Mutating a minibinder against the SH2 domain of human SH2 domain-containing protein 7

An arginine on a helix of the target marks one end of this site, where it hydrogen-bonds to the backbone of the binder's N-terminal loop. The target is the SH2 domain of human SH2 domain-containing protein 7, and the 80-residue binder lays its first and third helices across the neighbouring strands and loops.

Target sequence: WFHGFITRKQTEQLLRDKALGSFLIRLSDRATGYILSYRGSDRCRHFVINQLRNRRYIISGDTQSHSTLAELVHHYQEAQLEPFKEMLTAAC

Starting binder: AEDPLFDKEDLRLITERKIKKVKEYIKKKRNAERFYRELKKIEKEFEKILEIEDEEEFERKVLEIQRKLNDLFEAIAAAA

The predicted pose of the binder on its target:
């Protein structure tokens, strides 16, 4: 599910024909961290993942942190990505 | 540089949700007055950013707001 430096356009092309909640993690020079991208109900959505000073990961829109990217992903396979009522399903 | 990293409306909604969560976290802390003051500054800055028409500048500024919110959250957690 880690795709390195791919663009938003490339990401949305990869996810367009996938099932709802299909996701990947990518890098961007312009964001300070990782980007979680997934197929939402009406469009792809993108969240920033930042690493805190204690080296834990936090997604934009939430205050709960996780020790690894894998743990963060697992959490949102079982919890909604607020403020949207959507969840991750399968790695792309 | 032409394609924004995020949808503008999505980024706004996500950031508004984050502010709400930080605010609820402050309510649980002693000495909350300092933290509310800090959050209020961030909220006022965010309100000005919402008026920016250039999508690239809007995005850059909102990402900075996200960083400030994370910094504030860490400070509140450390003050416990």
């Amino acid at each position: 599910w880690f795709h390195g430096f791919i663009t938003r356009k490339q990401t949305e092309q990869l996810l367009r024909d996938k099932a709802l909640g299909s996701f990947l993690i990518r890098l961007s020079d312009r964001a300070t961290g990782y980007i979680l991208s997934y197929r939402g109900s009406d469009r792809c959505r993108h969240f920033v993942i930042n690493q805190l000073r204690n080296r834990r990961y936090i997604i934009s829109g939430d205050t709960q942190s996780h020790s690894t990217l894998a743990e963060l992903v697992h959490h949102y396979q079982e919890a909604q990505l607020e403020p949207f009522k959507e969840m991750l399903t399968a790695a792309c | 540089a032409e394609d924004p990293l995020f949808d503008k409306e999505d980024l706004r909604l996500i950031t508004e949700r984050k502010i709400k969560k930080v605010k609820e976290y402050i309510k649980k802390k002693r000495n909350a007055e300092r933290f509310y003051r800090e959050l209020k500054k961030i909220e006022k800055e965010f309100e000005k950013i919402l008026e920016i028409e250039d999508e690239e500048e809007f995005e850059r500024k909102v990402l900075e707001i996200q960083r400030k919110l994370n910094d504030l959250f860490e400070a509140i957690a450390a003050a416990a």

Every structure here is computed, and every verdict on binding comes from those models, not from measurement. Each round mutates the parent, meaning the best design so far.

Round 1. The binder takes aspartate in place of Glu55, a helix 3 residue with no lasting target contact. This is expected to leave the complex about as strong as before, and the parent stays. Asp55 also makes no steady contact, so shortening the side chain probably matters little.

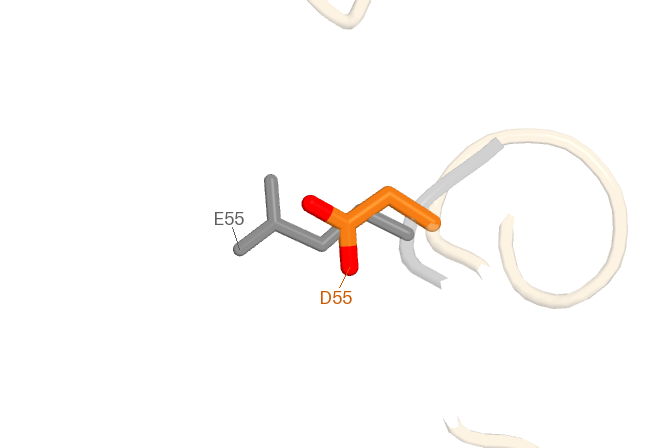
Aspartate (orange) in place of Glu55 (gray), with no target residue (otherwise blue) near enough to draw. The close-ups each come from a single predicted structure, whose polar contacts are dashed; the text counts only contacts that most of the models share.

Round 2. Tyrosine goes in place of Phe6, a loop residue resting on the target's Ile35, His46 and Val48. Predicted binding is weaker than the parent's, so phenylalanine stays. Tyr6 keeps the backbone hydrogen bond to target Arg8 but trades Ile35 for Phe47, while binder Leu5 leaves target Ser28 and Ala31. Accommodating the hydroxyl may displace the loop.

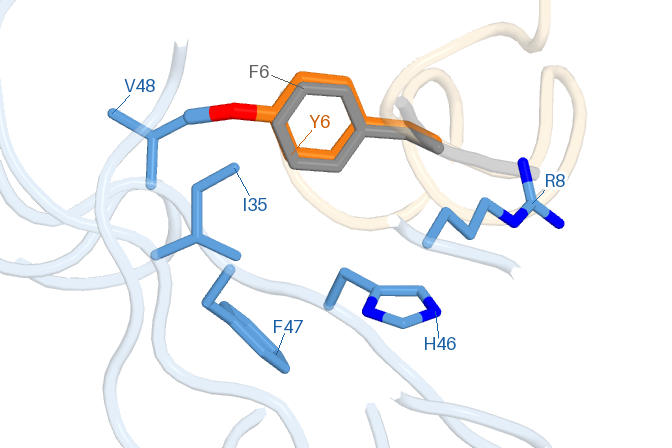
Tyrosine in place of Phe6, with target Arg8, Ile35, His46, Phe47 and Val48.

Round 3. Leucine goes in place of both Tyr25 on helix 1 and Glu56 on helix 3, neither in steady contact with the target. Predicted affinity improves, and this becomes the parent. Leu25 settles against target Thr63, and Leu56 grazes target Arg30. Binder Asp3 and Glu59 gain salt bridges to target Lys9 and Arg30 respectively, and binder Leu5 reaches target Ile35. The added packing and charge pairing plausibly help, though neither mutation can be credited alone.

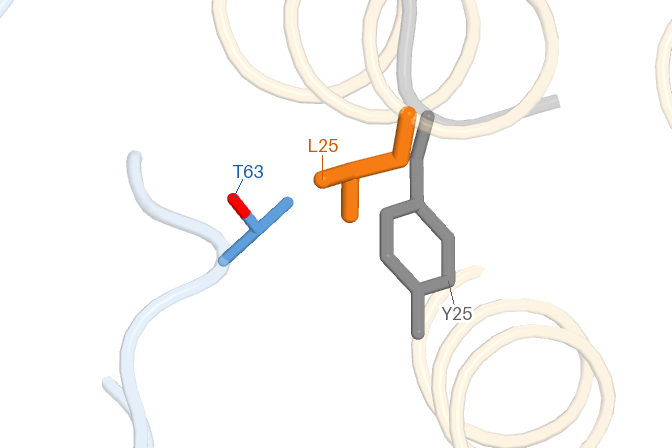
Leucine in place of Tyr25, with target Thr63.

Round 4. Isoleucine goes in place of Asn70, which sits on helix 3, hydrogen-bonds to target Asn50 and leans on target Leu52. The modelled complex is less tight than the parent's, and the mutation is dropped. Ile70 touches Asn50, but its side chain cannot hydrogen-bond, a likely cost. Binder Gln66 also loses its bond to the backbone of target Ser60.

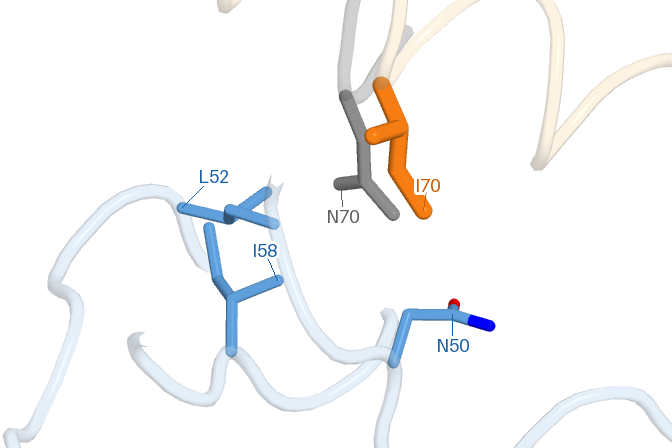
Isoleucine in place of Asn70, with target Asn50, Leu52 and Ile58.

Round 5. This round puts glutamine in place of Asp7, phenylalanine in place of Ile14, tyrosine in place of Leu25 and arginine in place of Asn70. On the target, the old residues respectively touch Arg43, the Phe47–Ser60–Phe84 patch, Thr63, and Asn50 with Leu52. With these mutations, binding is predicted to be far poorer, and the parent stands. The variant cannot be placed reliably on the target, so no contacts can explain the loss.

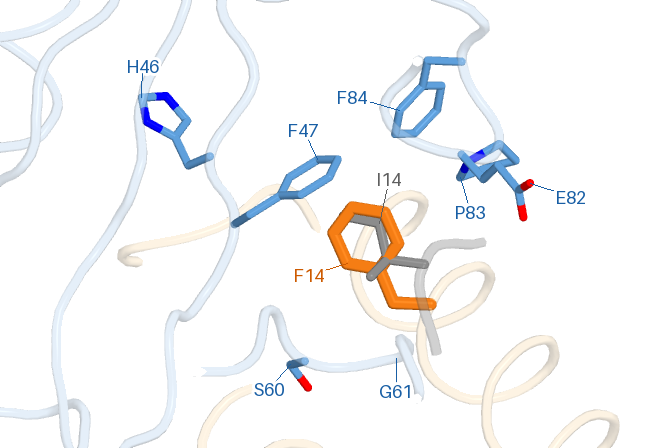
Phenylalanine in place of Ile14, with target residues including Phe47, Ser60 and Phe84.

Round 6. Leucine goes in place of Phe6, and valine in place of Ile14 on helix 1, shrinking the side chains that cover target Ile35 and Phe47 respectively. The pair is expected to weaken the complex greatly and is discarded. Leu6 no longer reaches Ile35, while Val14 keeps the same partners with less bulk. Looser hydrophobic packing is the likely cause, at either position or both.

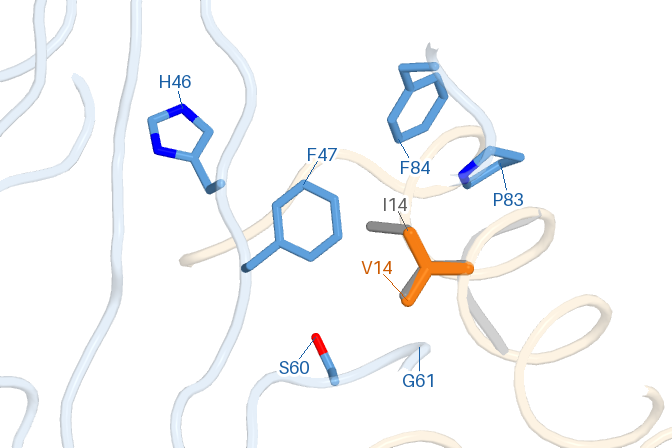
Valine in place of Ile14, with target residues including Phe47, Ser60 and Phe84.

Round 7. Glutamine in place of Asp7 now comes alone, removing the loop's salt bridge to target Arg43. Computed binding strength seems level with that of the parent, which stays. Gln7 lies against target Arg8 and hydrogen-bonds to the backbone of target Cys44, perhaps compensating. This mutation alone therefore does not account for round 5.

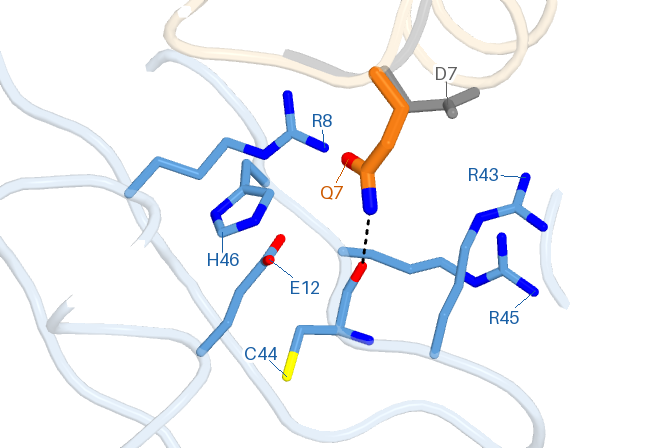
Glutamine in place of Asp7, with target residues including Arg8, Arg43 and Cys44.

Round 8. Alanine goes in place of Pro4, whose backbone hydrogen-bonds to target Arg8. Predicted affinity holds steady, and the parent is retained. Ala4 makes the same bond, which apparently does not need the proline ring, and binder Lys21 picks up target Thr63.

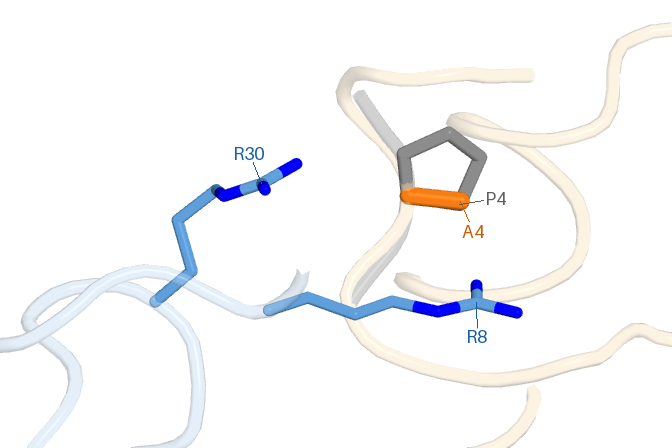
Alanine in place of Pro4, with target Arg8 and Arg30.

Round 9. Serine goes in place of Ala1, at the binder's N-terminus, which has no settled target contact. The complex is predicted to bind more tightly, making this the new parent. Ser1 finds no steady partner either. Binder Asp3 loses its salt bridge to target Lys9, and binder Lys21 gains target Thr63, as it does without benefit in round 8. The contacts do not explain this gain.

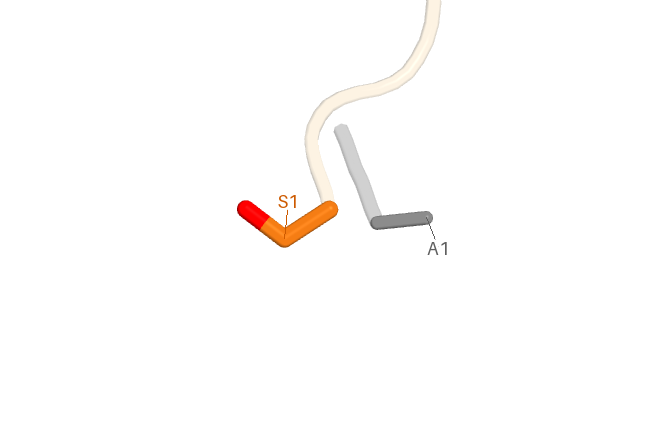
Serine in place of Ala1, with no target residue near enough to draw.

Round 10. Tyrosine goes in place of Ile14, on the target's Phe47 and Phe84, and leucine in place of Gln66, which bonds from helix 3 to the backbone of target Ser60. If both are made, predicted binding is much poorer, so neither is kept. Tyr14 hydrogen-bonds to the backbone of target His46 but leaves Phe84, and Leu66 only brushes target Val48 and Ser60. An oversized ring, the lost Ser60 bond or both could be responsible.

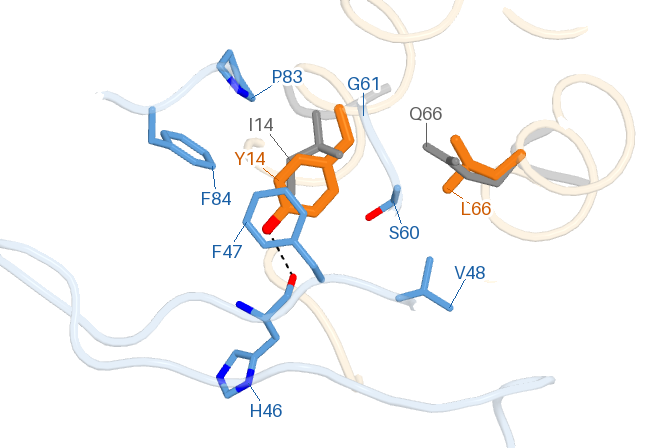
Tyrosine in place of Ile14 and leucine in place of Gln66, with target residues including His46, Phe47 and Ser60.

Round 11. The binder takes isoleucine in place of Val22, lysine in place of Glu51, and aspartate in place of both Glu55 and Arg67. Val22 skims target Thr63, Arg67 sits near the like-charged target Arg53, and the glutamates have no steady partners. The set is expected to leave binding essentially unchanged and is not adopted. Ile22 still skims Thr63, and Asp67 grazes target Asn50. Relief of the repulsion may be offset by binder Asn70 losing its hydrogen bond to Asn50.

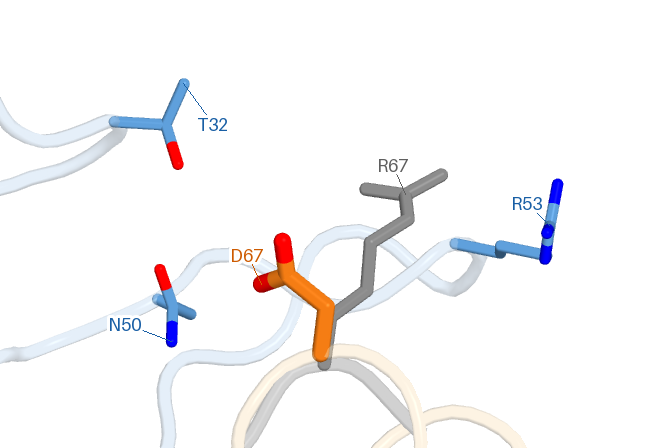
Aspartate in place of Arg67, with target Thr32, Asn50 and Arg53.

Round 12. Histidine goes in place of Asn70, the partner of target Asn50 and Leu52. Modelled binding strength falls far below the parent's, and asparagine stays. His70 loses the hydrogen bond and makes only glancing contact with target Leu52, Ile58 and Asp62, while helix 1 sheds contacts with target Ser60, Asp62 and Thr63. Together with round 4, this suggests the position needs a compact amide, and that polarity alone is insufficient.

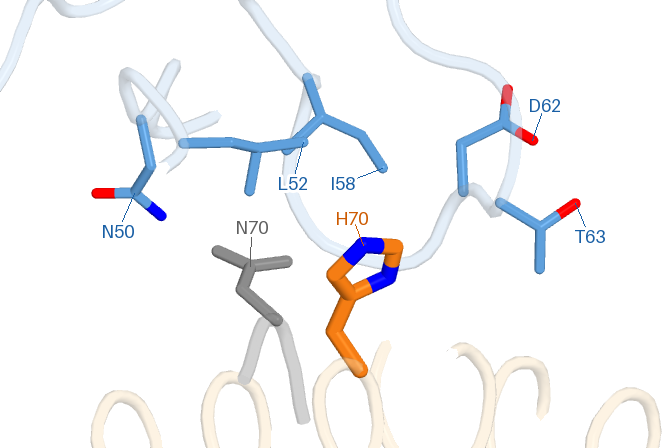
Histidine in place of Asn70, with target residues including Asn50, Leu52 and Ile58.

Round 13. Helix 1 takes phenylalanine in place of Leu13 and histidine in place of Lys18. Leu13 lightly touches target Pro83 and Phe84, while Lys18 runs along target Ser60 to Asp62 and bonds to the Asp62 backbone. Predicted affinity worsens, and the parent stands. Phe13 rests on Phe84, but His18 keeps only target Gly61. Losing lysine's reach may outweigh the aromatic contact, though the two effects are not separated.

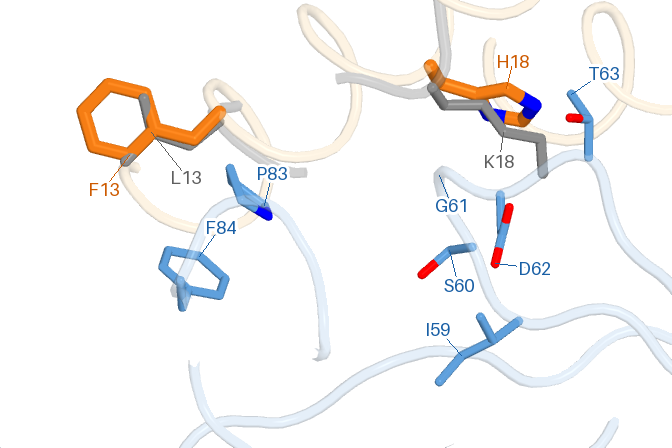
Histidine in place of Lys18 and phenylalanine in place of Leu13, with target residues including Gly61, Asp62 and Phe84.

Round 14. This round puts aspartate in place of Pro4, phenylalanine in place of Lys18, serine in place of Val22 and methionine in place of Asn70. Their old target partners include Arg8, Asp62, Thr63 and Asn50 respectively. The computed complex binds far less tightly than the parent's and is set aside. Asp4 meets target Thr7 and Arg8, but binder Phe6 loses its backbone bond to Arg8. Phe18 touches only target Gly61, Ser22 comes free, and Met70 lies on target Asn50, Leu52 and Ile58. Nonpolar packing may be a poor substitute for the hydrogen bonds of Lys18 and Asn70.

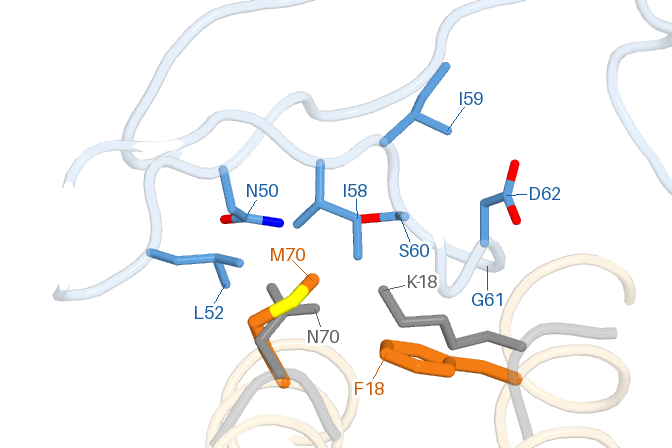
Phenylalanine in place of Lys18 and methionine in place of Asn70, with target residues including Asn50, Leu52 and Gly61.

Round 15. Glutamate goes in place of Asp3, asparagine in place of both Arg17 and Gln66, and aspartate in place of Arg67. Asp3 currently has no steady partner, Arg17 on helix 1 pairs with target Glu82, Gln66 bonds to target Ser60, and Arg67 lies near target Arg53. With all of these made, binding is predicted to be better, and the variant becomes the parent. Glu3 hydrogen-bonds to target Lys9 and Arg30, Asn17 to target Glu82 and the Gly61 backbone, and Asn66 to target Asn50. Asp67 removes the like-charge pairing. The richer polar network probably helps, but no single mutation is isolated.

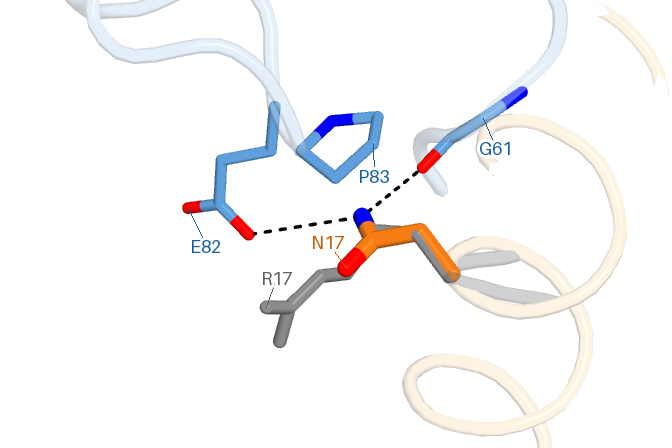
Asparagine in place of Arg17, with target Gly61, Glu82 and Pro83.

Round 16. Tryptophan goes in place of both Pro4 and Leu5, asparagine in place of Lys21, and serine in place of Phe73. The loop pair touches target Arg8, Ser28, Arg30 and Ile35, Lys21 bridges target Asp62 and Glu82, and Phe73 on helix 3 covers target Leu52, Ile58 and Thr63. The set is expected to weaken the complex severely and is rejected. Trp4 only grazes Arg8, Trp5 shifts toward target Thr7 and His46, and the loop's backbone bonds to Arg8 disappear. Asn21 exchanges the salt bridges for a bond to the backbone of target Gly61, and Ser73 scarcely reaches Thr63. Any of these losses could contribute.

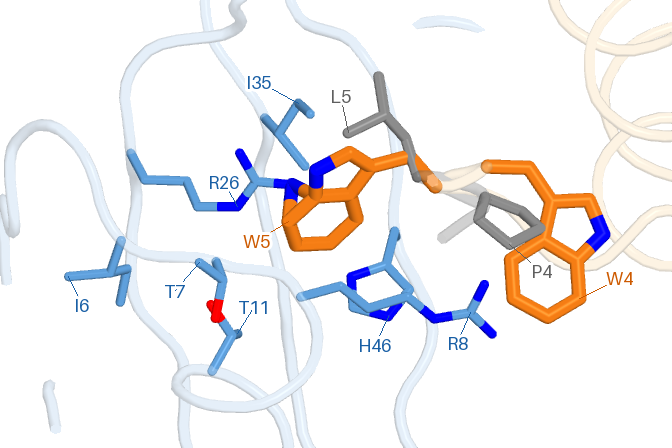
Tryptophan in place of Pro4 and Leu5, with target residues including Thr7, Arg8, Ile35 and His46.

The best design is that of round 15, predicted to bind far better than the start. It carries Leu25 and Leu56 from round 3, Ser1 from round 9, and Glu3, Asn17, Asn66 and Asp67.

Final binder: SEEPLFDKEDLRLITENKIKKVKELIKKKRNAERFYRELKKIEKEFEKILEIEDELEFERKVLEINDKLNDLFEAIAAAA

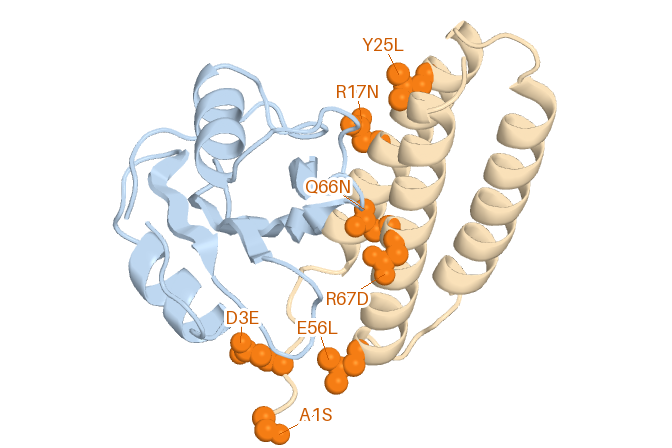
The final complex, with the target pale blue, the binder pale orange and side chains that differ from the start as orange spheres.

The predictions favor a binder loop that offers its backbone to target Arg8, with Leu5 and Phe6 covering target Ile35. On helix 1, they favor a medium-sized hydrophobic residue, Ile14, against target Phe47 and Phe84. Around it, polar Asn17 and the long, basic Lys18 and Lys21 engage the target's Gly61, Asp62 and Glu82, while Leu25 meets target Thr63. Binder Asp10, never mutated, pairs with target Arg43 and Arg45. On helix 3, the favored arrangement has small amides, Asn66 and Asn70, at target Asn50, with aromatic Phe73 over target Leu52 and Ile58.

The clearest things to avoid in the binder are tyrosine at position 6 and isoleucine or histidine at 70, each tested alone. Resizing Ile14, putting a ring at 18 and crowding the loop with tryptophans also look unfavorable, though that evidence comes only from combined mutations.